Editing a minibinder against a DUF4286 family protein

The target was a DUF4286 family protein from an unclassified Dysgonomonas.

Target sequence: MFIYNTTFHIDDDILDDGLVFLKKVYIPQALVSGELYEARLSFIHHQHEESGSSFSLQFRTQSVEDLNNWAQTDGFILQQKMVELFGNKMTGFNTLLEEIDFYK

Starting binder: SLLYLKNFEGKFKEGYLQVWLIGASDNPKMLKIIKELMEDEKDEIVASIEDEEEAEEAREVFEEAIEEVQEIIEELEEQQ

Predicted structure:
């Protein structure tokens, strides 16, 4: 089983709109196919001096194949919507991890 | 328009890691912030890996991604 994490950084002037987009558009649409599930959105407390706010959005997925299928369909559409709405004021990076041994 | 970075991938004896950028990559201020967040996530993930050899492989995956982000920042700033 894999964790698909996206770390977003959102400029102050579009923060409210960016969070509405994540909660009302991105997450609901990302879950439709069932390839991703168990969404968790978290605020990241960053210790470095910078403006804006950072968030972690995590999903579970069963396989790299499921993630790749999602990324080529819903993920592609959602990334296009994000760029159309917010341009370069909302950006991030993805990390894909396989869980092997997690102890509480 | 979407900008698209190469995926950086590591396979370990006990795991798997990929790292890649999303969104528009034409804002050097944002990319500097993203690079710092990548550094923080690298430290957290590497610290969570018990096997030192696999921890170092994970570090290398992040460092390759971070270096590419830095190269993009430098290219953008040279065009100023």
């Amino acid at each position: 089983m894999f964790i698909y994490n996206t770390t977003f950084h959102i400029d102050d002037d579009i923060l409210d709109d960016g969070l509405v987009f994540l909660k009302k558009v991105y997450i609901p649409q990302a879950l439709v196919s069932g390839e991703l599930y168990e969404a968790r959105l978290s605020f990241i407390h960053h210790q470095h001096e910078e403006s804006g706010s950072s968030f972690s959005l995590q999903f579970r997925t069963q396989s790299v194949e499921d993630l790749n299928n999602w990324a080529q369909t819903d993920g592609f559409i959602l990334q296009q919507k994000m760029v159309e709405l917010f341009g370069n004021k909302m950006t991030g990076f993805n990390t894909l991890l396989e869980e092997i041994d997690f102890y509480k | 328009s979407l900008l698209y970075l190469k995926n950086f991938e590591g396979k370990f004896k006990e795991g798997y890691l990929q790292v890649w950028l999303i969104g528009a990559s034409d804002n050097p201020k944002m990319l500097k912030i993203i690079k710092e967040l990548m550094e923080d996530e690298k430290d957290e993930i590497v610290a969570s890996i018990e096997d030192e050899e696999e921890a170092e492989e994970a570090r290398e995956v992040f460092e390759e991604a971070i270096e590419e982000v830095q190269e993009i920042i430098e290219e953008l700033e040279e065009q100023q």

All structures and binding effects here are model predictions, and none should be taken as an experimental finding.

Round 1 made L2I and L21I in the binder, which sharply reduced predicted binding. Loop residue L2 had only grazed target Q79, and strand residue L21 target G92 and F93. The variant could not be placed reliably, and such slight contacts do not explain why. The starting design remained the parent sequence.

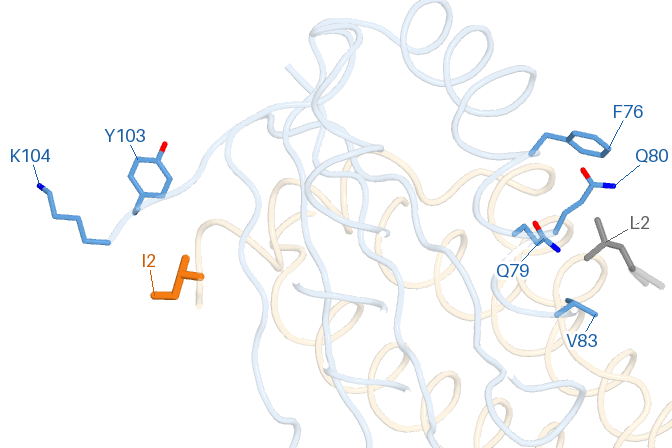
L2I near target Q79 and V83, overlaid on the parent pose, with the old side chain gray, the new one orange and target residues blue. In every panel, a dashed line is a polar contact in that particular model; a bond that most other predictions lack is treated as absent in the text.

In round 2, predicted binding after L2S, I22Y and G23I was about the same. Strand residue I22 had rested against target F8 and G92, with a backbone hydrogen bond to G92. Tyrosine traded these for contact with target Q79, while S2 and I23 offered little. The edits were not kept.

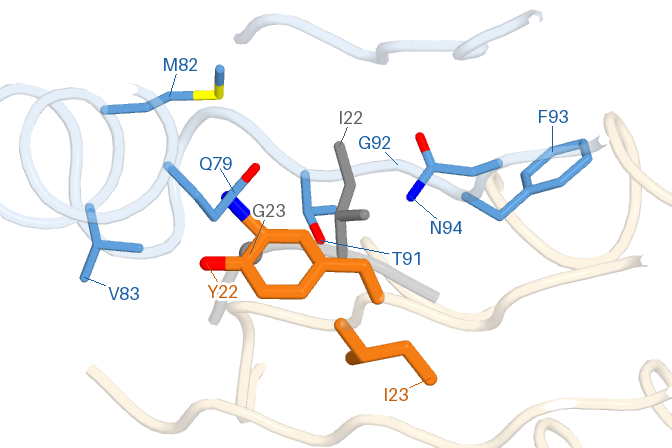
I22Y and G23I with target Q79, T91 and G92.

Round 3 brought I22F and K29R, which favored binding in the model. F22 kept the backbone bond to target G92 and touched target T6, F8, Q79, M82, F93 and N94, a mixed surface that plausibly suits a broad ring without a hydroxyl. In the first helix, K29 had skimmed target S51, whereas arginine formed a salt bridge with target D11. Either edit could have been responsible, and both entered the parent sequence.

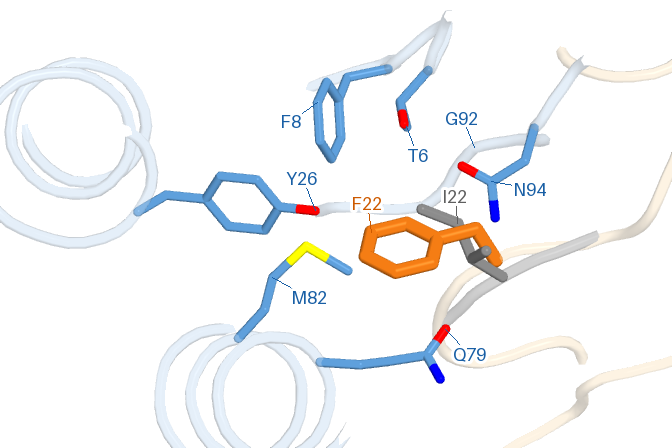
I22F with target T6, F8, Q79, M82 and N94.

With Q18M, G23L and E41K in round 4, predicted recognition of the target was better. On the strand, M18 preserved the backbone bond to target L96, and leucine gave position 23 a side chain that lay against target Q79, M82 and T91. Helix residue K41 lost the glutamate's hydrogen bonds to target T7 and T95 but stayed against F93. Added nonpolar contact may have outweighed that loss. All three were carried forward.

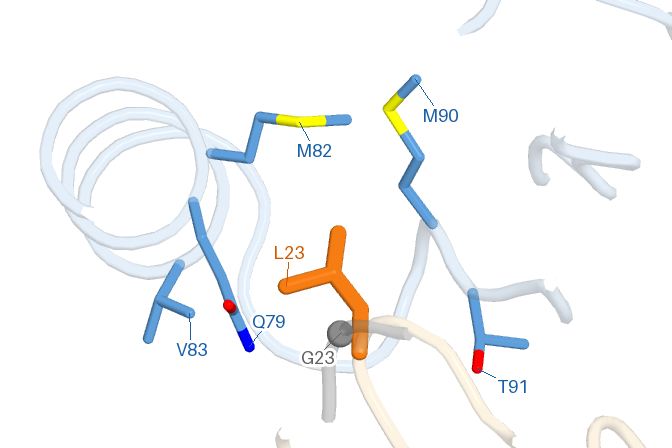
G23L with target Q79, M82 and T91.

Round 5 introduced W20Q and L21P, and predicted affinity fell steeply. Glutamine held the backbone bond to target N94 but gave up the tryptophan's contacts with target Y4, N94, T95 and L96. P21, like leucine, hardly met the target. Proline lacks a backbone NH and fits strands poorly, so it may have disturbed the binder itself. The pair was dropped.

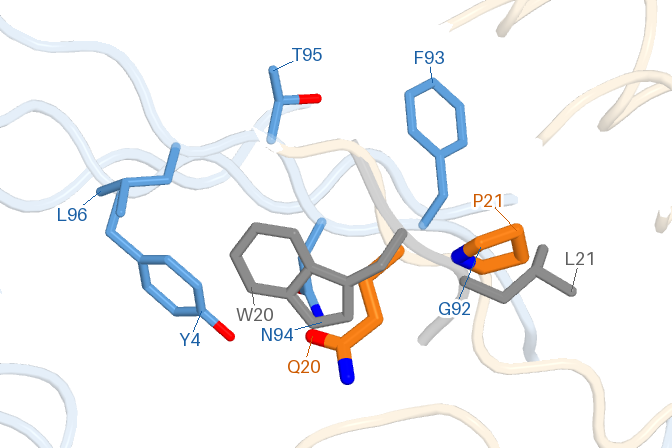
W20Q and L21P with target Y4 and G92 through L96.

Round 6 combined E14G with W20Q, which improved predicted binding. Loop position 14 went from no stable contact to brushing target I100. Q20 again lost the ring's contacts but now made an additional hydrogen bond to target N94, a natural partner for an amide. Elsewhere, binder L3 met target V83 and binder M18 settled against target L96. The tryptophan was evidently dispensable, which points to proline as the likelier problem in round 5. Both edits joined the parent sequence.

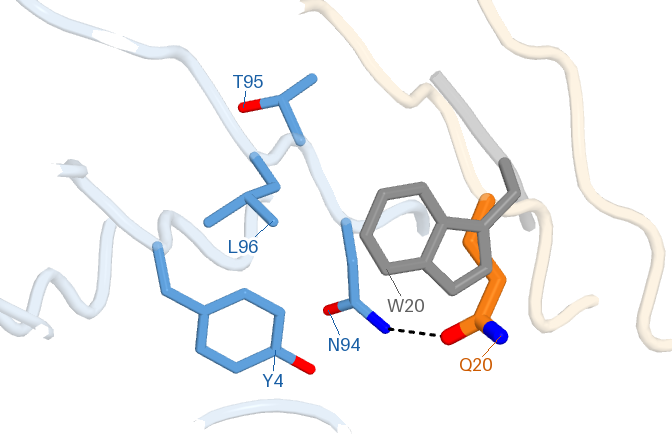
W20Q with target Y4, N94, T95 and L96.

In round 7, predicted binding after G14Q, M38K and F62H was much weaker, with no dependable pose. G14 had been peripheral, but helix residues M38 and F62 had leaned on target F93 and T95, respectively. Making both more polar may have spoiled a nonpolar patch. The parent sequence was unchanged.

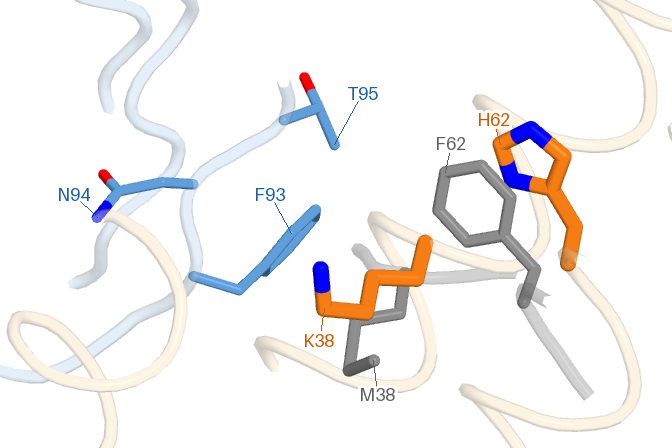
F62H and M38K with target F93, N94 and T95, overlaid on the parent pose.

Round 8's G14L and V19A strongly disfavored binding in the model, which found no convincing placement. G14 had lightly touched target I100, and strand residue V19 target F93 through T95. Losing a flexible glycine or a strand-favoring valine might have affected the binder's shape, though the contacts cannot settle it. Neither edit was kept.

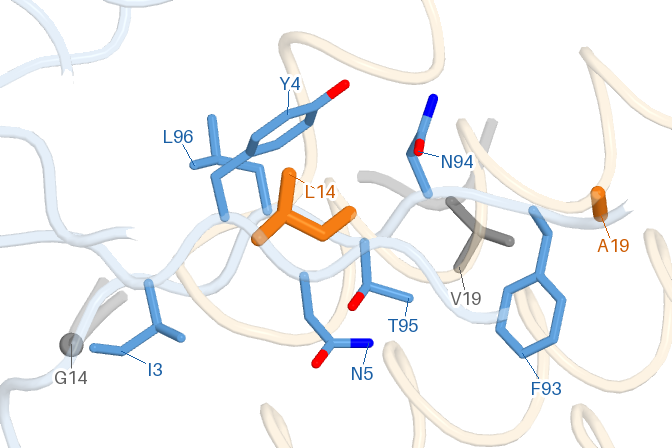
V19A and G14L with target I3 through N5 and F93 through L96, overlaid on the parent pose.

With L3H, Q20M and D40S in round 9, predicted recognition was poorer. Histidine lost the loop leucine's contacts with target Q79 and V83. M20 reached target Y4, N94 and T95 but retained only the backbone bond to N94, and helix position 40 lost a faint touch on target H46. The new nonpolar contact apparently did not cover the losses, and the variant was set aside.

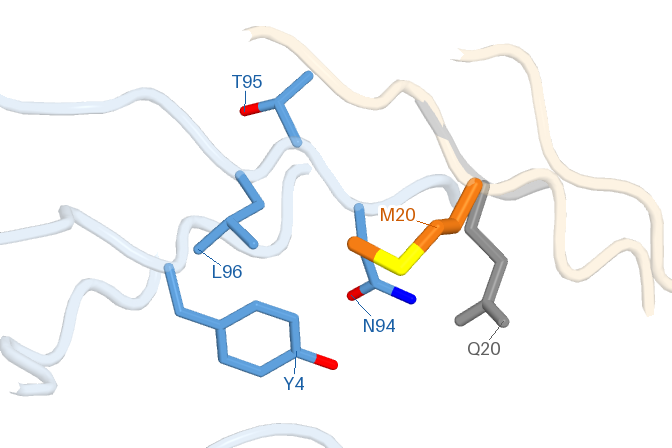
Q20M with target Y4, N94, T95 and L96.

Round 10 introduced S25G and M38Y, and predicted affinity dropped a long way. Loop residue S25 had hydrogen-bonded to the backbone of target N88 and nestled against N88 and T91, nearly all of which glycine lost. Y38 still met target F93. A loosened loop is a plausible cause, although the bulkier tyrosine may also have mattered. Both were discarded.

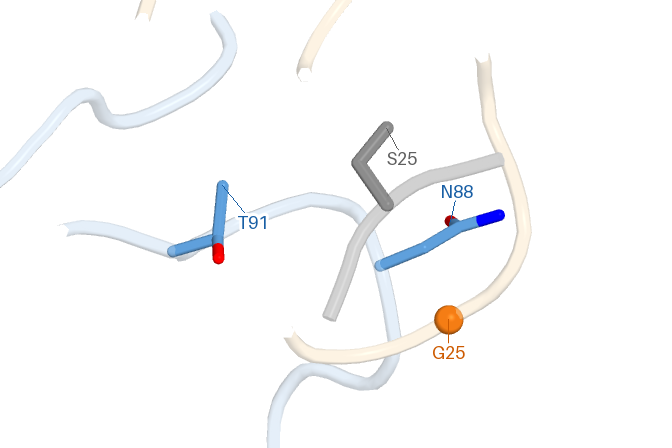
S25G with target N88 and T91.

Round 11 made L5I, L21S and D26N, which reduced predicted binding. Loop residue N26 kept the aspartate's hydrogen bond to target N88, while strand positions 5 and 21 lost only marginal contacts. Binder L3 also slipped off target V83, but other contacts formed, so the cause was unclear. The parent sequence stood.

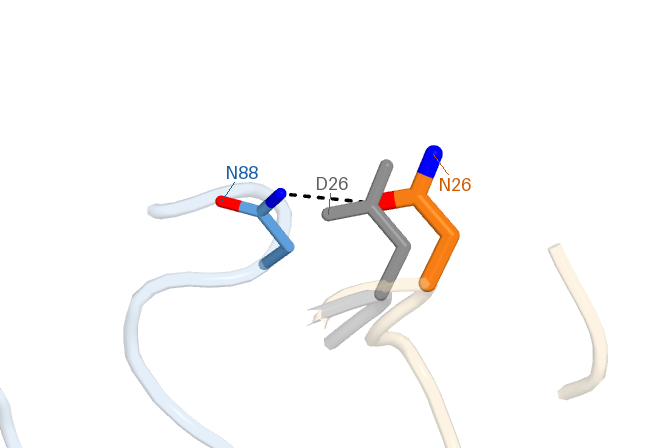
D26N with target N88.

In round 12, predicted binding after M18Q and M30S was far weaker. Q18 kept the backbone bond to target L96 but lost the methionine's nonpolar contact with it. Serine was probably too short to replace helix residue M30 against target H9 and K89, and binder S25 also lost its hold on target N88. The edits were not retained.

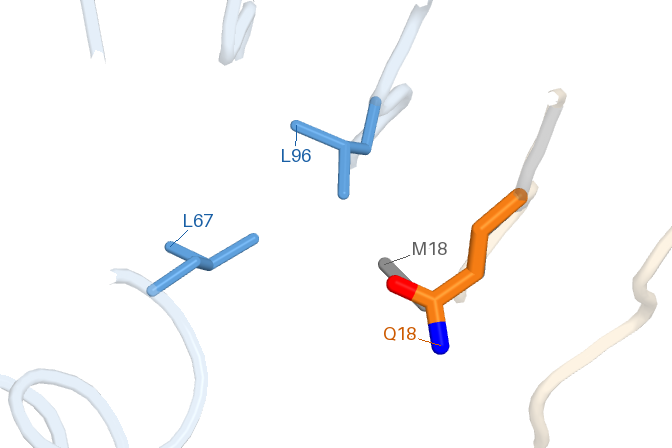
M18Q with target L67 and L96.

Round 13's L21N and L23A heavily disfavored binding in the model. Both strand positions touched the target only lightly before and after, L23 by now merely skimming target T91 and G92. Binder L3 lost target Q79, and binder S25 lost its bond to target N88, so the leucines may have supported neighboring contacts indirectly. Both leucines stayed.

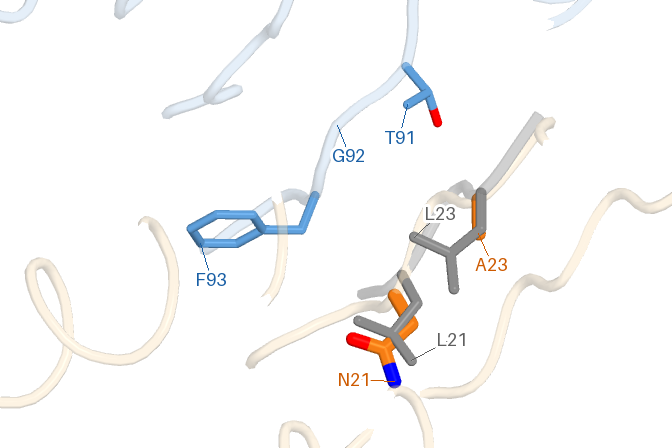
L23A and L21N with target T91, G92 and F93.

With L21D and D26Y in round 14, predicted recognition was much poorer, and no trustworthy pose emerged. Aspartate put a charge into the strand beside target G92 and F93, while tyrosine replaced a small hydrogen-bond partner of target N88 with a large ring. Either could have been disruptive, and neither was kept.

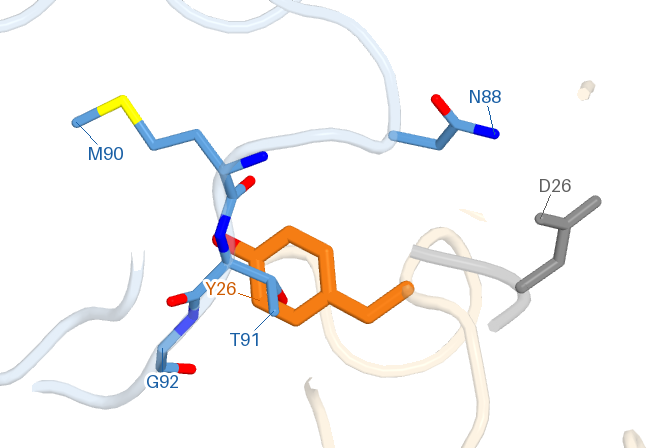
D26Y with target N88, M90, T91 and G92, overlaid on the parent pose.

Round 15 introduced V19N and E36K, and predicted affinity fell sharply. Helix residue E36 had lain against target H46 and hydrogen-bonded to it, whereas lysine, which cannot accept such a bond, only brushed target Q47. N19 made little contact, but binder Y16 lost target F2 and its backbone bond to target E98, suggesting that the strand pairing had frayed. The variant was dropped.

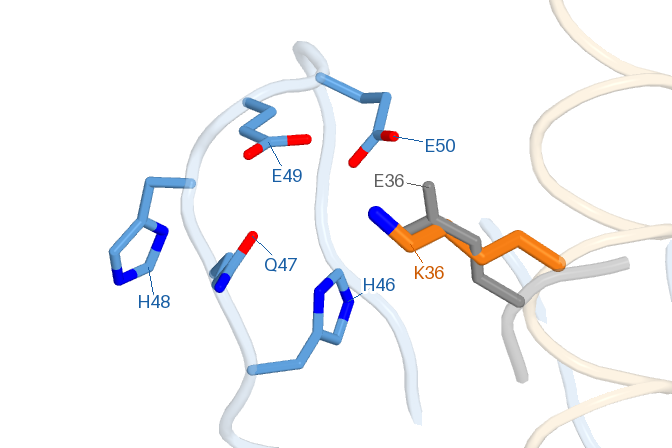
E36K with target H46 through E50.

Round 16 made L5F, L37F and K41Y, which greatly reduced predicted binding. F5 still only grazed target Q79. On the helix, F37 added target I44 to the leucine's contacts with T7, H46 and S54, and Y41 added target T95 to F93. Binder E36, however, no longer rested against target H46. The rings may have crowded the helix, though the contacts hardly explain so large a fall. None was adopted.

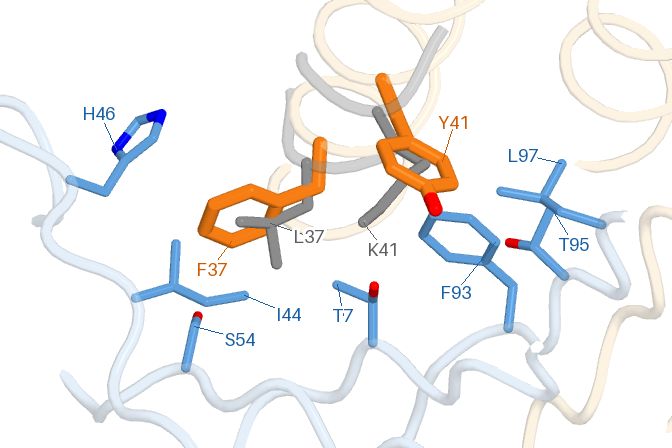
L37F and K41Y with target T7, I44, H46, S54, F93 and T95.

The best design was the round 6 parent sequence, carrying E14G, Q18M, W20Q, I22F, G23L, K29R and E41K. It was predicted to bind far better than the start, with a confidently modelled interface.

Final binder: SLLYLKNFEGKFKGGYLMVQLFLASDNPRMLKIIKELMEDKKDEIVASIEDEEEAEEAREVFEEAIEEVQEIIEELEEQQ

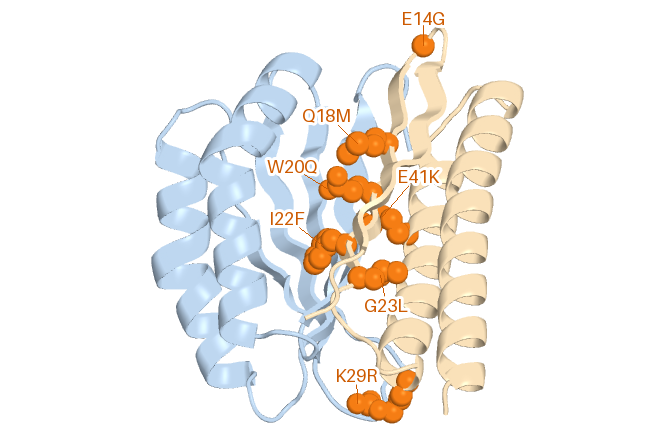
The final complex, with the target pale blue, the binder pale orange and side chains that differ from the start as orange spheres.

For this target, the predictions favor a binder strand whose positions 16, 18, 20 and 22 pair through the backbone with target E98, L96, N94 and G92. The favored side chains were an aromatic at 16 against target F2, V64 and L96, methionine at 18, an amide at 20 and phenylalanine at 22. In the following loop, small polar residues at 25 and 26 held target N88.

On the helices, the predictions favor aliphatic side chains at 30, 33, 34, 37 and 38, covering target T7, H9 and T91 through F93, with F62 against target T95 and E36 bonding to target H46. R29 ended up hydrogen-bonded to target S51 rather than paired with D11. Binder L3 and I45 added nonpolar contact with target V83 and L97, respectively.

The predictions argue against proline in the strand, shortening 25 or 30, reversing the charge at 36 and adding rings at 37, 38 or 41. They also favor keeping G14, V19 and L21 despite their slight contacts, since every variant that replaced one fared worse. All edits came in groups, so these preferences for individual positions remain inferences.